Client: Which surface of the target does the binder cover? The target is a DUF721 domain-containing protein from Clostridia, and the binder is a 92-residue minibinder.
Target sequence: MSIKKTNESVDSIDIMRISQELILKNRTVYKHLAADIPVQQILDEIIPGLIKLYKDHVVQIVQFKSDLAYINLAVLFDDSYTLTMHQSKIGKSRKLMRAINEKYGPATLTIINYRYDDVQDPEKNSTHLYKARSGKAIWTRKETEENNHE
Starting binder sequence: MEEIEIVNEIVLLMNIIFRFIRKLDPKEFLALYKQIKDGINSLLKLQKNKEKPNKEYEEYLKDLLKELEDKVKEYKKIFKDEFEKELKKEEK

Consultant: It covers a mixed patch of helices, a strand and loops. The binder's first helix does most of the work. Its early part (E2, I4, N8) lies along the target strand I112 to R115 and near Y81 and H86. Its later part (R19, F20) reaches L22, N26, Y30 and L68. The third helix adds Y57 and Y60 against target I90, and E67 forms salt bridges with target R94 and R98. The structures are computed, and every shift in binding discussed here is likewise a prediction, not a measurement.

Client: The first variant combines L12->F and K23->E on helix 1 with K92->Q at the tail. How does it fare?

Consultant: It is computed to be favorable, and it becomes the running best. L12 touches target L68, I112 and H128; F12 keeps L68 and H128. Residue 23 moves from N26 to R27, where a negative charge plausibly suits the arginine better than lysine did. Residue 92 makes no lasting contact either way. The replacements arrive together, so none can claim the gain.

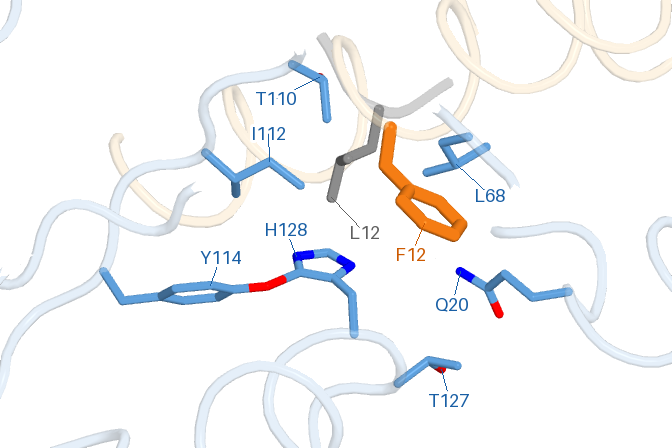
L12->F on the binder, with the old side chain gray, the new one orange, and target residues including L68, I112 and H128 blue. Only one of the repeated predictions is pictured each time, with dashes for its possible hydrogen bonds; a bond that most other predictions lack is treated as absent in the text.

Client: Next come E2->D, E5->Q, E28->D and E67->H.

Consultant: This variant is computed to be strongly unfavorable, so the running best stays. D2 keeps the salt bridge with target R115, and Q5 rests against Y114. D28 gains a salt bridge with R17, though it sits near the like-charged E21. H67, however, only grazes R98, where E67 had bridged both R94 and R98. Losing that negative charge is a plausible cost, but not an isolated one.

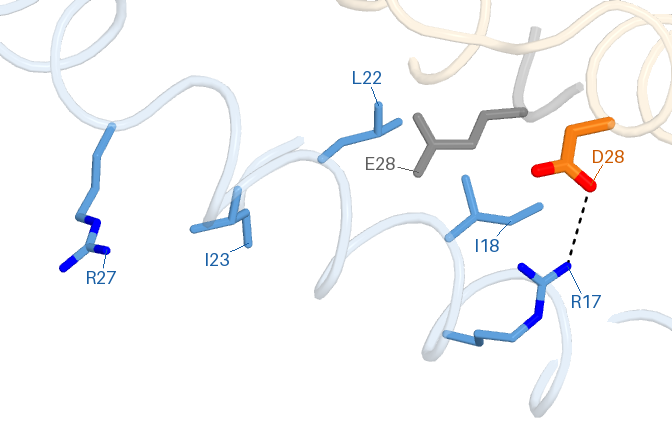
E28->D on the binder, near target R17, I18 and L22.

Client: What about E23->D, A31->S, Q35->S and L43->A?

Consultant: Binding is computed to be essentially unchanged, so nothing carries forward. D23 swaps contact with target R27 for a hydrogen bond to N26. S35 merely brushes S9 and V10, where Q35 had lain against M16. Positions 31 and 43 have no lasting target contact before or after, which may be why they tolerate change.

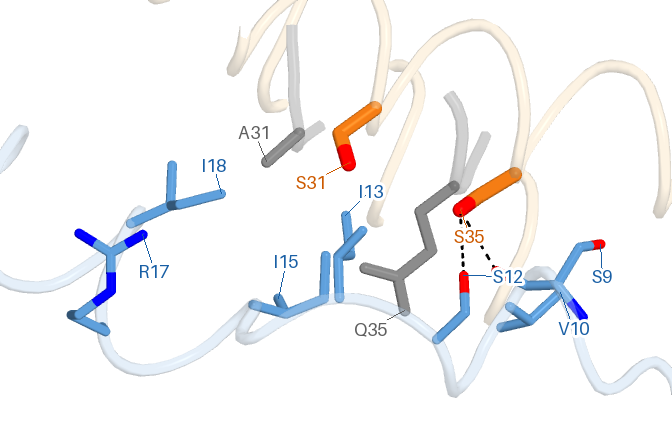
Q35->S and A31->S on the binder's second helix, near target S9, V10 and I15.

Client: Then E2->V, E9->R, E28->Q and E56->K?

Consultant: Strongly unfavorable, as computed; the running best holds. V2 loses the salt bridge with target R115 and touches nothing steadily. R9 grazes S12 and H128, Q28 lies against I18, and K56 brushes Q87 and S88 much as E56 did. The previous variant also lost the E2 bridge without penalty, so these contacts don't explain the drop.

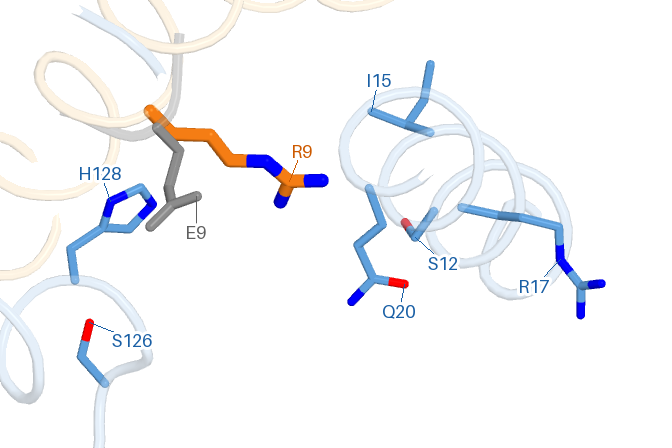
E9->R on the binder, near target S12, R17 and H128.

Client: Now N8->H, I16->N and R19->E on helix 1, plus L43->I on helix 2.

Consultant: The prediction is computed to be strongly unfavorable, and the model no longer settles on a reliable placement, so new contacts can't be read. In the running best, N8 touches target I112 and hydrogen-bonds to the backbone of N113, I16 meets Q20, and R19 lies against Y30 and L68 while hydrogen-bonding to the backbone of D67. Reversing the charge at 19 is one plausible cause. The running best is kept.

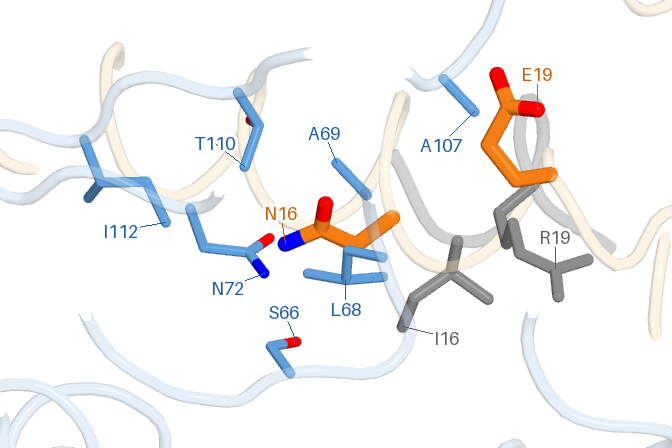
R19->E and I16->N, with the variant laid onto the earlier design's pose, near target L68, A107 and T110.

Client: How do I4->S, N15->I and K50->E do together?

Consultant: They are computed to be strongly unfavorable, again without a trustworthy pose, and are dropped. I4 had rested against target Y81 and H86; N15 had touched L68 and hydrogen-bonded to T110; K50 had only brushed Q87. Small, polar serine offers much less greasy surface than isoleucine, which may contribute.

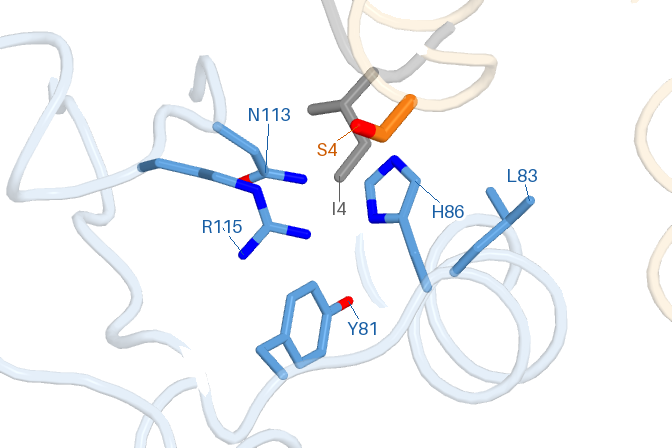
I4->S on the binder, near target Y81, H86 and N113.

Client: And R19->F, with L46->Q and E51->M?

Consultant: This one is computed to be strongly unfavorable and isn't adopted. F19 lies against target L68 and A107, but gives up Y30 and the hydrogen bond to the backbone of D67. Phenylalanine's side chain can't make such a bond. Since 46 and 51 lack lasting target contact before and after, position 19 is the likelier source of the loss, though not a proven one.

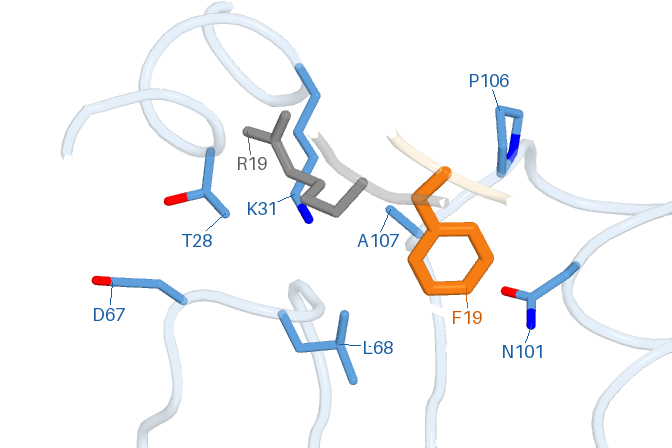
R19->F on the binder, near target D67, L68 and A107.

Client: The next variant pairs V11->T and R19->K on helix 1 with Q35->R on helix 2 and E90->A on helix 3.

Consultant: Binding is computed to be favorable, and all four replacements enter the running best. K19 keeps target Y30 and adds Y70 and A107, while giving up L68 and the D67 backbone bond. R35 leaves M16 for D11 and I15; its positive charge plausibly suits acidic D11. T11 only grazes R94, T110 and I111, and residue 90 touches nothing steadily. The credit is shared.

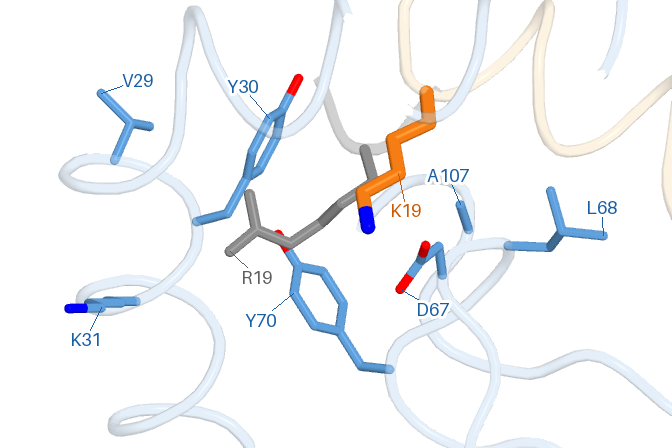
R19->K on the binder, near target Y30, Y70 and A107.

Client: From that design, what do E3->D, F20->M, E28->R and N54->Q do?

Consultant: Together they are computed to be strongly unfavorable, leaving the running best in place. D3 retains target L83 and its hydrogen bond to Q87. Q54 still meets Q87 and also bonds to the backbone of T84 and S88. R28 stays against I18. M20 keeps L22 and picks up N26, but loses I23 and Y30; the missing aromatic ring may matter there.

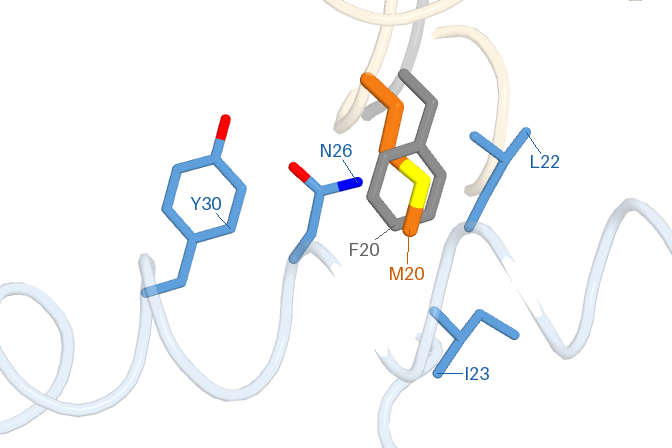
F20->M on the binder, near target L22, I23, N26 and Y30.

Client: Consider L13->R, A31->L and Y57->F.

Consultant: The computed effect is neutral, so the running best doesn't change. R13 still lies against target I15, L31 newly reaches D14, and F57 keeps both Q87 and I90. Y57 had no hydrogen bond to the target in the model, so losing its hydroxyl plausibly costs little.

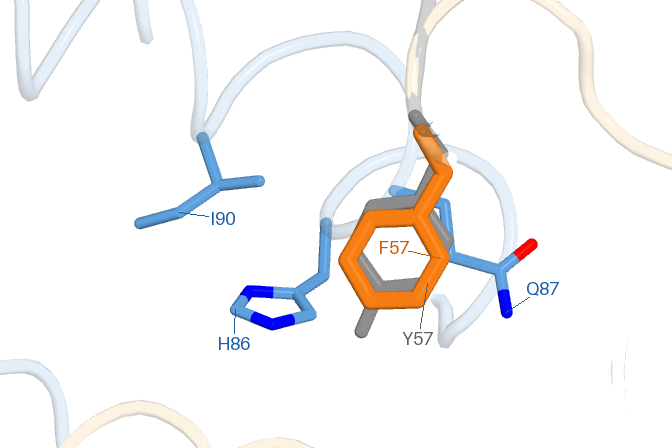
Y57->F on the binder's third helix, near target H86, Q87 and I90.

Client: What of I4->M, N8->S, T11->I and E28->L?

Consultant: Although some contacts grow, the variant is computed to be strongly unfavorable and is set aside. M4 spreads from target H86 and N113 to F77, Y81, Y114 and R115 as well. L28 touches I15 and I18, and I11 grazes I111. S8 keeps the hydrogen bond to the backbone of N113 but loses I112, perhaps because serine is smaller. Broader contact at position 4 evidently doesn't rescue the set.

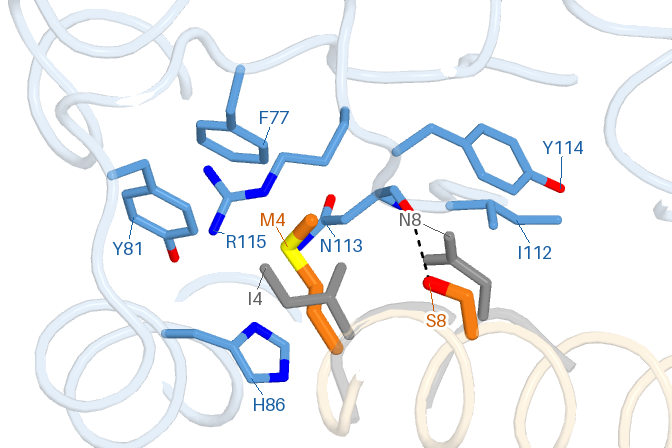
I4->M and N8->S on the binder, near target F77, H86, I112 and N113.

Client: Now a larger residue at that site: N8->F, with E23->R and R35->E.

Consultant: Strongly unfavorable, by computation, so the running best remains. F8 touches target F77, H86, N113 and Y114, but a phenylalanine side chain can't keep the hydrogen bond to the N113 backbone. R23 forms a salt bridge with D67 and a hydrogen bond to N26. E35 stays near I15 and loses D11. Which replacement does the most harm is unresolved.

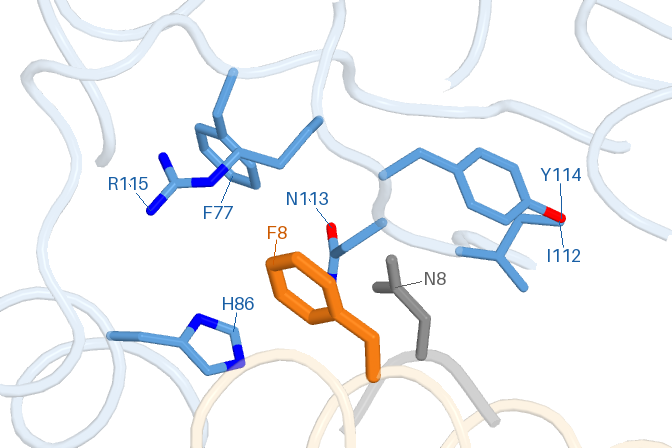
N8->F on the binder, near target F77, H86, N113 and Y114.

Client: Suppose E28->Q joins Y57->F and Y60->F.

Consultant: No real change is computed, and the running best stands. Q28 still rests against target I18. F57 holds Q87 and I90, and F60 holds I90, G91 and R94, just as the tyrosines did. The inference is that the rings matter more here than their hydroxyls.

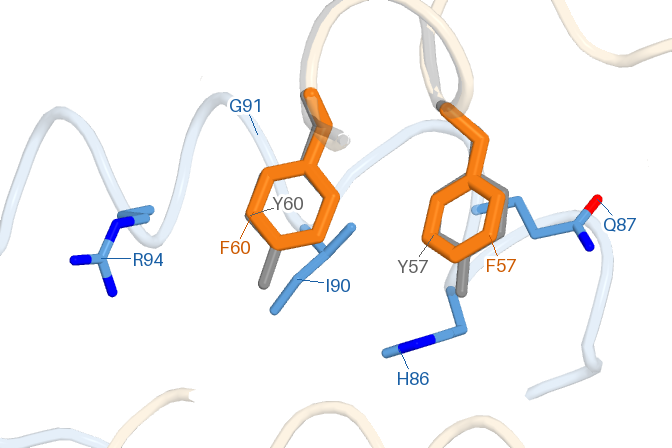
Y60->F and Y57->F on the binder, near target Q87, I90, G91 and R94.

Client: And V7->S, E28->R, L64->Q and E67->Y?

Consultant: This is computed to be plainly unfavorable, and it isn't carried forward. S7 only skims target H86 and I90, where V7 made firm contact, plausibly because serine is smaller and more polar. R28 gains a salt bridge with E21, and Q64 trades contact with R94 for a hydrogen bond to R98. Y67 still touches R98 but loses the salt bridges with R94 and R98.

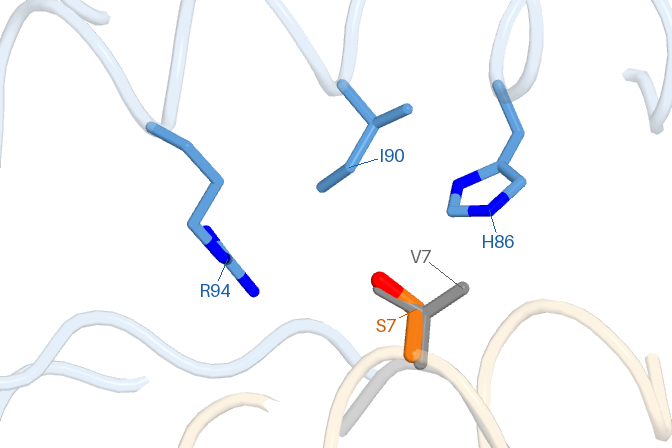
V7->S on the binder, near target H86, I90 and R94.

Client: Next, M1->K, T11->D and F18->Y.

Consultant: Even with a new salt bridge, from D11 to target R94, the set is computed to be strongly unfavorable. The running best is unchanged. M1 had lain against L83 and R115; K1 holds neither, and its positive charge may be unwelcome near R115. Y18 grazes R94, as F18 did. Elsewhere, V7 loses I90 and N8 loses I112.

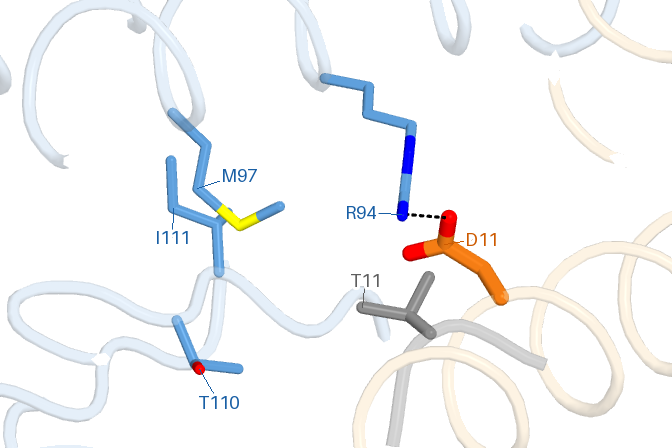
T11->D on the binder, near target R94, T110 and I111.

Client: How about M1->S, F20->H and E67->S?

Consultant: It is computed to be strongly unfavorable, and the running best is retained. S1 only brushes target R115 and D118. H20 keeps L22 and Y30, with a hydrogen bond to Y30, but loses I23. S67 makes no lasting contact, so the salt bridges with R94 and R98 vanish; serine has no charge to replace them. The separate costs can't be divided.

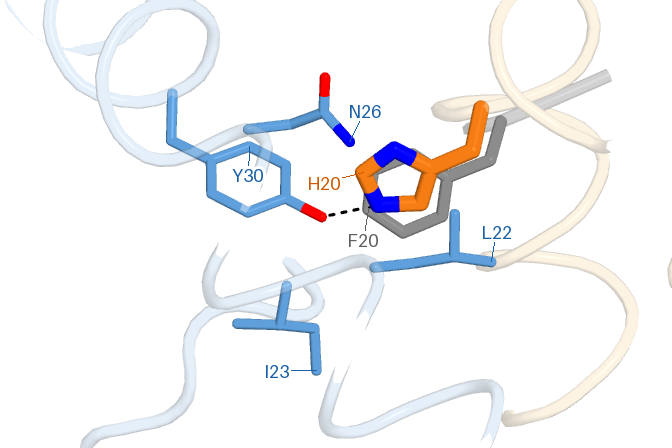
F20->H on the binder, near target L22, I23, N26 and Y30.

Client: And E3->S, N54->Q and Y57->H?

Consultant: Plainly unfavorable is the computed result, so the running best survives. S3 hydrogen-bonds to target H86 but loses L83 and Q87. Q54 bonds to the backbone of T84 instead of holding Q87 and S88. H57 keeps Q87 and loses I90, plausibly because histidine is more polar than tyrosine or phenylalanine.

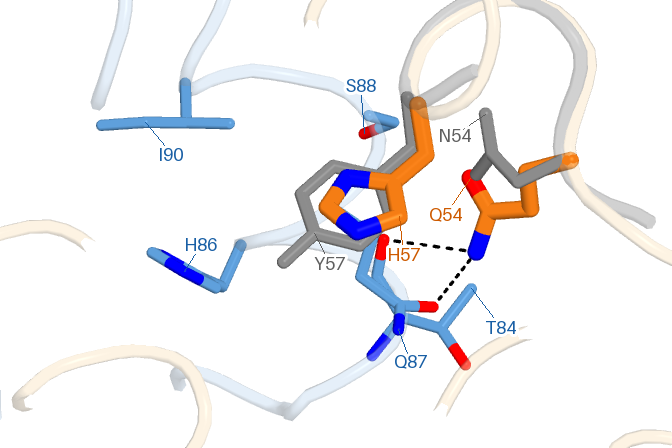
N54->Q and Y57->H on the binder, near target T84, Q87, S88 and I90.

Client: Which design stands at the end?

Consultant: The one carrying L12->F, K23->E and K92->Q, then V11->T, R19->K, Q35->R and E90->A. It is computed to be favorable relative to the start.
Final binder sequence: MEEIEIVNEITFLMNIIFKFIRELDPKEFLALYKRIKDGINSLLKLQKNKEKPNKEYEEYLKDLLKELEDKVKEYKKIFKDEFEKELKKAEQ

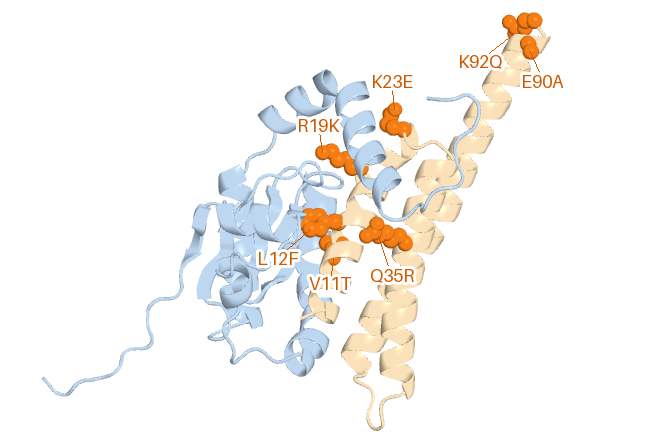
The whole final complex, with the target pale blue, the binder pale orange, and side chains that differ from the start as orange spheres.

Client: So what does this target want from a binder?

Consultant: The predictions favor a first helix with a greasy face and a few well-placed polar groups. Keep isoleucine at 4 and valine at 7 for target H86 and its neighbors, and phenylalanine at 12 and 20 for the L68 and L22 to Y30 regions. Keep asparagine at 8, which both touches I112 and bonds to the N113 backbone; histidine, serine and phenylalanine all appear in unfavorable sets.

At 19, favor a long, positive side chain; glutamate and phenylalanine both come with strong losses. On the third helix, an aromatic ring at 57 and 60 suits I90, and tyrosine or phenylalanine will do. Glutamate at 67 answers R94 and R98, and every set that replaces it fares worse. Arginine at 35 suits D11, though serine was tolerated there in an earlier background.

Avoid small polar residues on the greasy contacts, and don't assume that a new salt bridge or a broader contact pays for what is lost. Positions 13, 31 and 43 look more forgiving. Most replacements were tried in groups, so these are leanings for single positions, not proofs.